# Shaping a minibinder for a Myxococcales carrier protein

The target is a carrier domain-containing protein from a Myxococcales bacterium, or possibly one domain of it.

Target sequence: MNHTAEHIERLLLKEIADVCPELSASELRVDASLTADLGLDSLCLTSLFSMIKREIGAIELSSWFIRASNSGIDTIASLAEHLACAAQRRAA

Starting minibinder, 67 residues: SDEAWSRLQDAATLALAGEMDPDELHRFISELQSRGLTSRERFEALLRLAERKGVDVEPFREAARRQ

Structure prediction before any mutation:
Amino acid sequence: MNHTAEHIERLLLKEIADVCPELSASELRVDASLTADLGLDSLCLTSLFSMIKREIGAIELSSWFIRASNSGIDTIASLAEHLACAAQRRAA
Amino acid sequence: SDEAWSRLQDAATLALAGEMDPDELHRFISELQSRGLTSRERFEALLRLAERKGVDVEPFREAARRQ
């Protein structure tokens, strides 16, 4: 299956809405930081990353998360791009 | 800060999600949250679990030293 960043963004938005139903549609922006803007806690992150493992594969995310959250770029869009690139490397 | 420790907790959770059953991890995190621990204490507990699961924990230790 071909995992584009746009497709992955839709999967992430859907899953985040499911695990954090208190978030409004206006808060679920692809440029929103997972931690600083959306406030995802460890339980929500566990659920989100379980979906990623099921749908995309076992992709190492901890190093990305440390760097991205320290720089304020731990956004849905950035995560989707990282996952798309990682999925492409595996298919090659 | 408490936010920085929460980010490290989340990163350790991500590393563990690749190494253990998600339901088991969810229960472990829920148990830690029920204990009234600080974010740092929760991170340290997750880090000990991650080390036991064979995760390379040195990047987390380096990040923690910067706090």

The binder's first helix lies against the target's Leu45, Phe49, Leu61, Phe65 and Ile66 and hydrogen-bonds to its Ser42. Helix 2 meets target Ser42, Leu43, Thr46 and Ser50, while helix 4 reaches Ile66. All structures and outcomes here are model predictions, and experiments might disagree.

Each step changes the binder, starting from the best design so far.

## 1. Positions 10 and 26

Binder Asp10 hydrogen-bonds to target Ser42 and touches Leu45 and Phe65; binder His26 meets target Leu43. What does p.Asp10Phe + p.His26Lys do?

The pair ranks lower and is dropped. The model cannot place it reliably, so no contacts explain the loss.

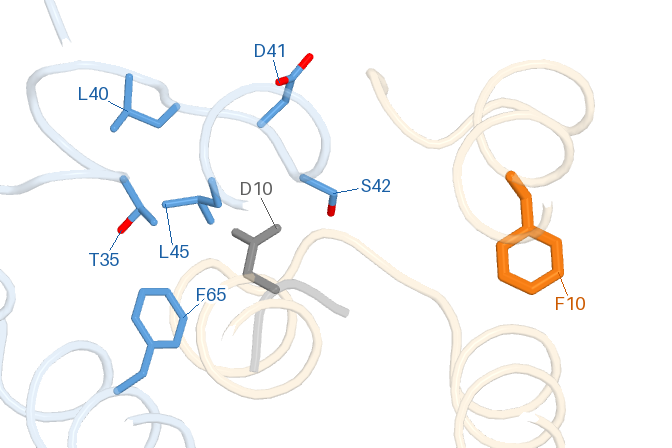
Here p.Asp10Phe is laid onto the earlier pose, with the old side chain gray, the new one orange and target residues, including Ser42, Leu45 and Phe65, blue. These views use one predicted model apiece and draw its polar contacts as dashes; the text goes by what most predictions agree on, which may be fewer bonds.

## 2. Positions 10 and 29

How about p.Asp10Ile + p.Ile29Val, replacing that same aspartate and shortening a helix 2 residue that touches target Ser42 and Leu43?

Predicted affinity increases, and both changes stay. Ile10 gives up the hydrogen bond but retains target Leu45 and Phe65, and Val29 keeps its neighbors. Isoleucine probably suits that oily patch better than a charge does, though neither change is tested alone.

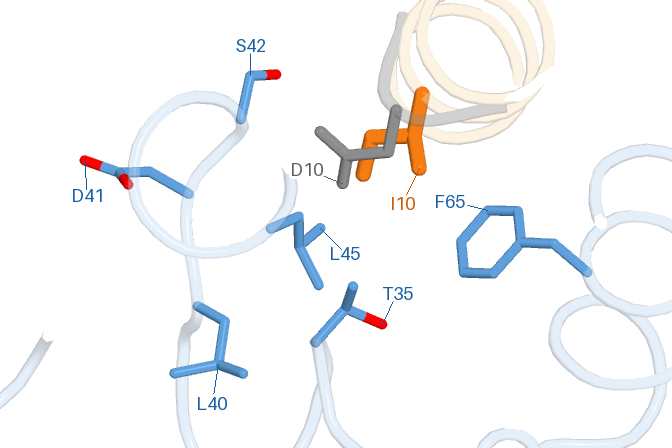
The change p.Asp10Ile beside target Ser42, Leu45 and Phe65.

## 3. Positions 11 and 14

In helix 1, Ala11 touches target Ile66, and Leu14 sits among target Phe49, Leu61, Ser62 and Phe65. What follows from p.Ala11Ser + p.Leu14Lys?

Predicted affinity decreases sharply, and the binder shifts. Ser11 grazes target Ser69. Lys14 lies along target Leu45, Phe49 and Phe65, hydrogen-bonds to Ser69 and forms a salt bridge with Asp74. These polar links apparently cannot repay the disturbed packing.

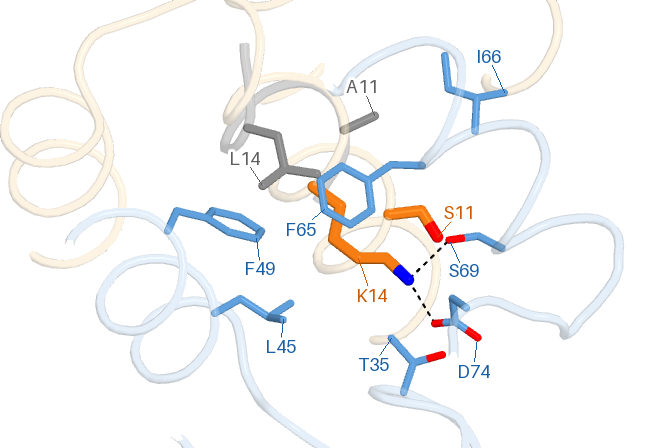
The changes p.Ala11Ser + p.Leu14Lys with target Phe49, Phe65, Ser69 and Asp74.

## 4. Positions 11 and 14

How do the same two nonpolar contacts respond to p.Ala11Phe + p.Leu14Glu?

The calculation strongly disfavors the pair and finds no dependable pose. Crowding at 11 or a buried charge at 14 could be responsible.

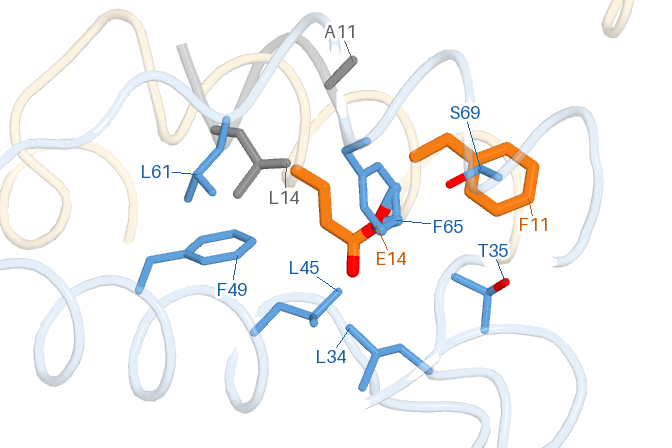
The changes p.Ala11Phe + p.Leu14Glu near target Phe49, Leu61 and Phe65.

## 5. Positions 10 and 14

Binder Ile10 and Leu14 both lean on target Phe65 and its neighbors. Where does p.Ile10Asn + p.Leu14Thr rank?

Far lower, with its placement uncertain. Polar groups probably cover this hydrophobic surface poorly.

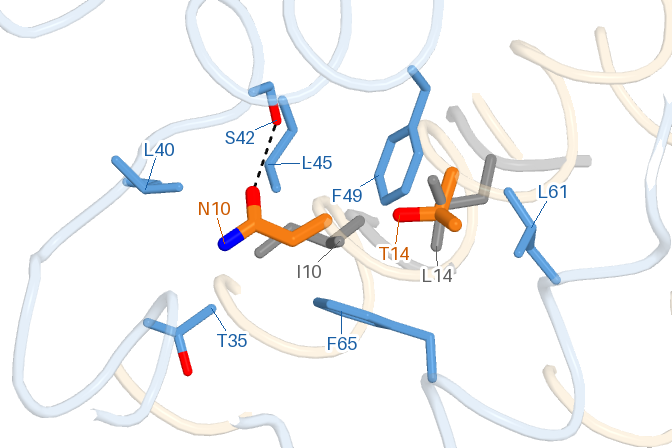
The changes p.Ile10Asn + p.Leu14Thr with target Leu45, Phe49 and Phe65.

## 6. Positions 18 and 39

Neither Gly18, ending binder helix 1, nor Ser39, in helix 3, steadily touches the target. What comes of p.Gly18Arg + p.Ser39Asn?

The pair is predicted to strengthen binding greatly and is kept. Arg18 rests against target Ala58 and Glu60, hydrogen-bonding to the Ala58 backbone. Binder Arg7 gains target Phe65, and the binder's Met20 backbone bonds to target Lys53. Asn39 makes no lasting contact, so arginine's reach is the likelier, though unproven, explanation.

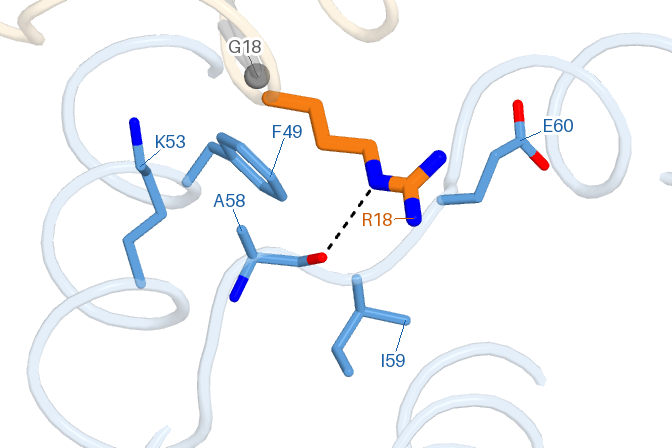
The change p.Gly18Arg beside target Lys53, Ala58 and Glu60.

## 7. Position 60

Phe60, in binder helix 4, now rests on target Ser62. What happens with p.Phe60Val?

It ranks higher and is carried forward. Val60 only brushes target Ser62 and Ile66, while binder Ala63 gains target Ile66 and binder Arg7 loses target Phe65. Removing the ring may let helix 4 settle more comfortably.

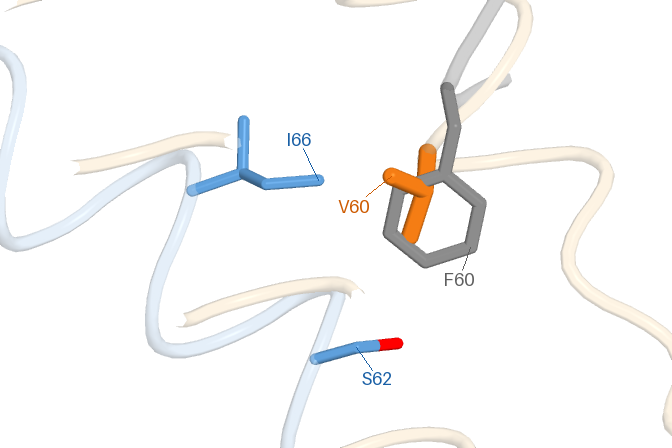
The change p.Phe60Val with target Ser62 and Ile66.

## 8. Position 14

Binder Leu14 currently contacts target Leu61 and Phe65. What does p.Leu14Lys do by itself?

It is predicted to weaken binding severely, and no trustworthy pose emerges. Here the loss belongs to one change, which suggests that this hydrophobic site resists a charge.

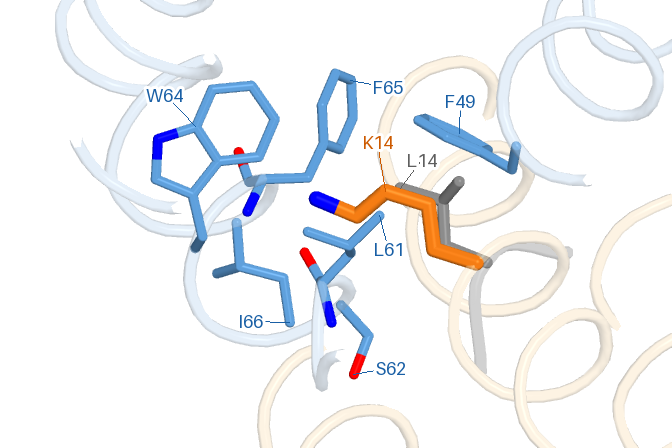
The change p.Leu14Lys, laid onto the earlier pose, near target Phe49, Leu61 and Phe65.

## 9. Positions 33 and 63

Binder Gln33 skims target Asp41 and Leu43, and binder Ala63 touches target Ile66. How does p.Gln33Arg + p.Ala63Glu fare?

The calculation disfavors it. Arg33 forms a salt bridge with target Asp41 and contacts Leu43, but binder Gln9 loses its hydrogen bond to target Ser42. Glu63 puts a charge against the target's nonpolar Ile66, which may outweigh the bridge.

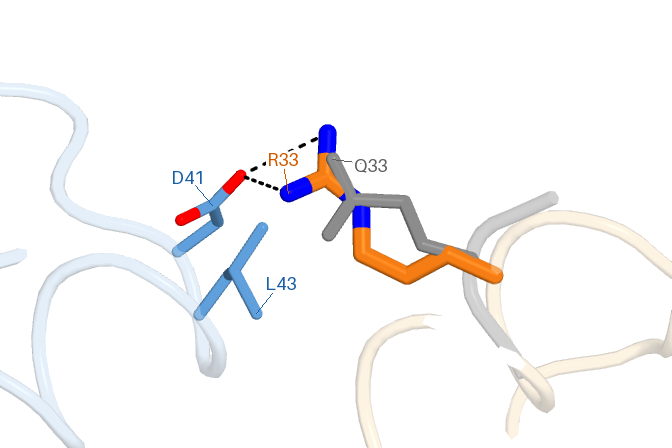
The change p.Gln33Arg beside target Asp41 and Leu43.

## 10. Positions 7, 11, 15 and 33

Binder Arg7 touches target Ser69 and hydrogen-bonds to Asn70, while binder Ala11 meets target Ile66. Binder Ala15 and Gln33 graze target Ser62 and Asp41/Leu43, respectively. What about p.Arg7Tyr + p.Ala11Met + p.Ala15Leu + p.Gln33Asn?

It ranks much lower. Met11 keeps target Ile66, but Tyr7 and Asn33 make only glancing contacts and Leu15 no steady one. Binder Thr13 gains a hydrogen bond to target Ser42, yet others vanish, and binder Leu14 leaves target Leu61. Added bulk may unseat helix 1.

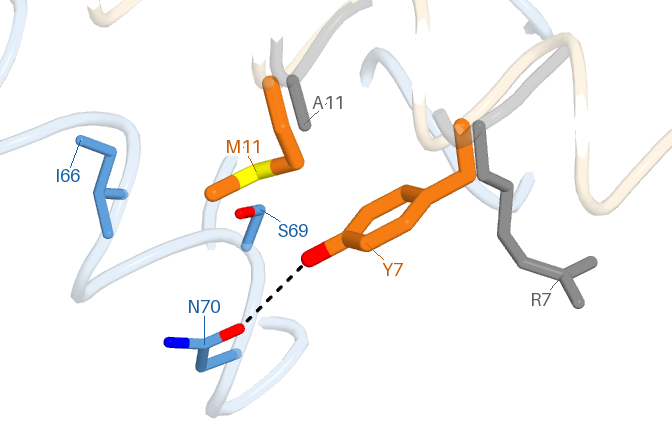
The changes p.Arg7Tyr + p.Ala11Met near target Ile66, Ser69 and Asn70, with the old binder laid onto the new pose.

## 11. Positions 13, 14, 22 and 33

Binder Thr13 brushes target Ser42 and Thr46, and binder Pro22 meets target Ser50; Leu14 and Gln33 sit as before. What results from p.Thr13Ile + p.Leu14Ala + p.Pro22Gly + p.Gln33Arg?

Predicted affinity increases, and all four stay. Ile13 presses against target Ser42 and Thr46, Ala14 against target Phe49 and Leu61, and Arg33 bridges to target Asp41. Gly22 scarcely reaches target Ser50, while binder Ile10 gains target Phe49. Closer packing and the salt bridge plausibly offset hydrogen bonds lost elsewhere.

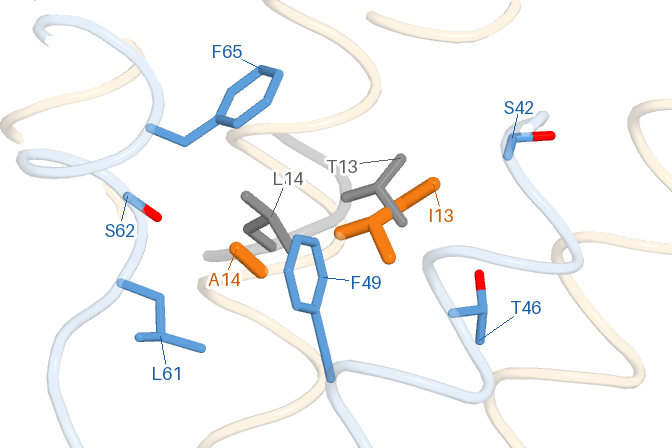
The changes p.Thr13Ile + p.Leu14Ala with target Ser42, Thr46, Phe49 and Leu61.

## 12. Positions 14 and 33

With Ala14 on target Phe49 and Leu61, and Arg33 paired with target Asp41, what does p.Ala14Asp + p.Arg33Ala bring?

A large decrease in predicted affinity. The binder sits differently, and neither new residue holds a contact. Both the charge at 14 and the missing bridge may contribute.

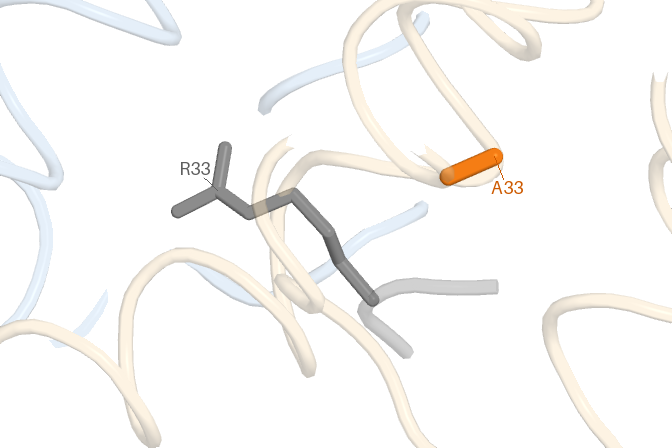
The change p.Arg33Ala, with the old binder laid onto the new pose and no target residue close enough to draw.

## 13. Positions 11 and 18

Binder Ala11 touches target Ile66 and bonds through its backbone to Ser62; binder Arg18 spans target Ala58 to Glu60. How does p.Ala11Gly + p.Arg18Tyr compare?

It is strongly disfavored by the calculation, despite new contacts elsewhere. Gly11 hardly reaches its neighbors, and Tyr18 keeps the packing without the hydrogen bond to target Ala58. Those losses may matter, as may glycine's tendency to loosen helices.

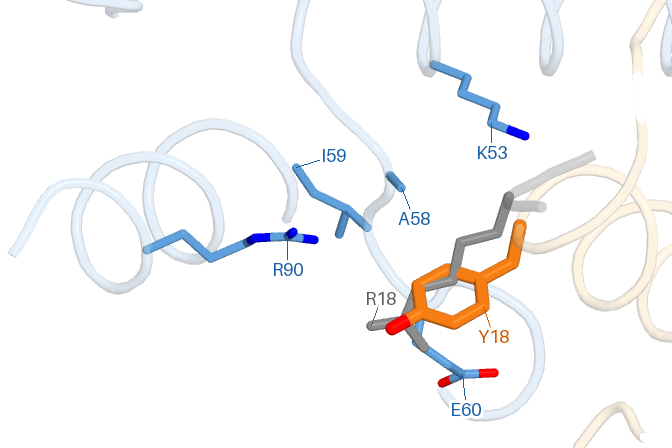
The change p.Arg18Tyr beside target Ala58, Ile59 and Glu60.

## 14. Positions 18, 26, 30 and 58

On the binder, Arg18 bonds to target Ala58, His26 and (faintly) Ser30 touch target Leu43, and Glu58 has no steady partner. What is the effect of p.Arg18Glu + p.His26Met + p.Ser30Arg + p.Glu58Ser?

The set ranks far lower and yields no reliable pose. Glu18 might repel target Glu60, but the four changes cannot be separated.

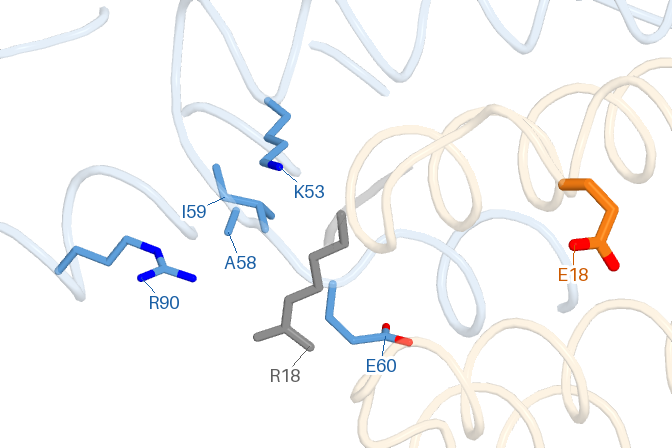
The change p.Arg18Glu, laid onto the earlier pose, near target Lys53, Ala58 and Glu60.

## 15. Positions 10 and 14

Together, binder Ile10 and Ala14 cover target Leu45, Phe49, Leu61 and Phe65. Which way does p.Ile10Met + p.Ala14Gln go?

It is predicted to weaken binding greatly. Met10 loses target Phe49, while Gln14 keeps its neighbors and bonds to the target's Ser62 backbone. Binder Arg18 loses its bond to target Ala58. Accommodating a longer, polar side chain may cost more than its hydrogen bond returns.

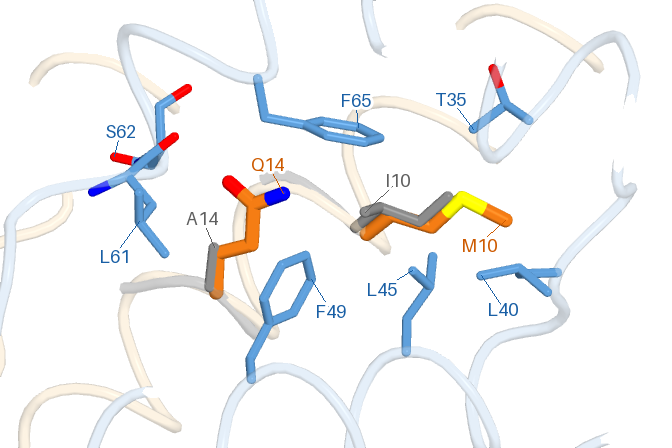
The changes p.Ile10Met + p.Ala14Gln with target Phe49, Leu61, Ser62 and Phe65.

## 16. Position 25

Leu25, in binder helix 2, rests on target Thr46. What does p.Leu25Tyr do?

Predicted affinity decreases steeply. Tyr25 keeps target Thr46 and hydrogen-bonds to Ser50, but binder His26 leaves target Leu43 and binder Arg18 loses its bond to target Ala58. The larger ring probably nudges the binder out of position.

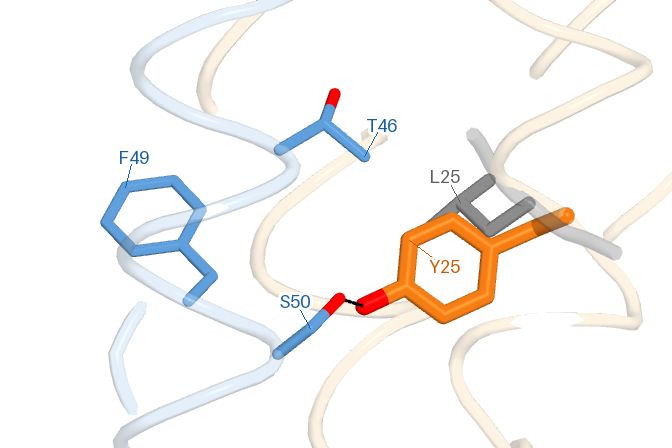
The change p.Leu25Tyr beside target Thr46, Phe49 and Ser50.

## What does this target want?

The best design comes from step 11 and also carries the changes of steps 2, 6 and 7. It ranks far higher than the start, with a confidently predicted interface.

Final sequence: SDEAWSRLQIAAIAALAREMDGDELHRFVSELRSRGLTNRERFEALLRLAERKGVDVEPVREAARRQ

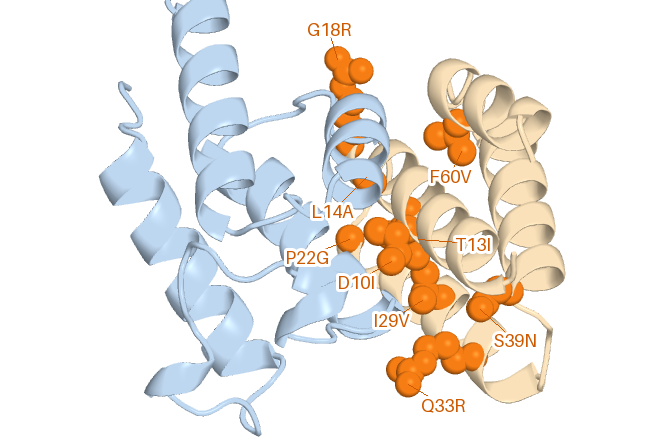
The final complex, with the target pale blue, the binder pale orange and side chains that differ from the start as orange spheres.

The predictions favor a compact, nonpolar face on binder helix 1, with isoleucine at 10 and 13 and alanine at 11 and 14, across the target surface around Phe49 and Phe65. Binder Leu25, His26 and Val29 extend it over target Ser42, Leu43 and Thr46. At the edges, the favored design has Arg18 reaching the target's Ala58 backbone and Arg33 pairing with its Asp41, although neither arginine is tested alone. Helix 4 does best with the modest Val60 and Ala63.

The calculations argue against lysine at binder position 14, tyrosine at 25 and phenylalanine at 60. Every variant with a polar residue at 14, or a replacement for Ala11 or Arg18, also ranks far lower, mostly alongside other changes. In these models, a new hydrogen bond or salt bridge seems worth little when it disturbs the surrounding fit.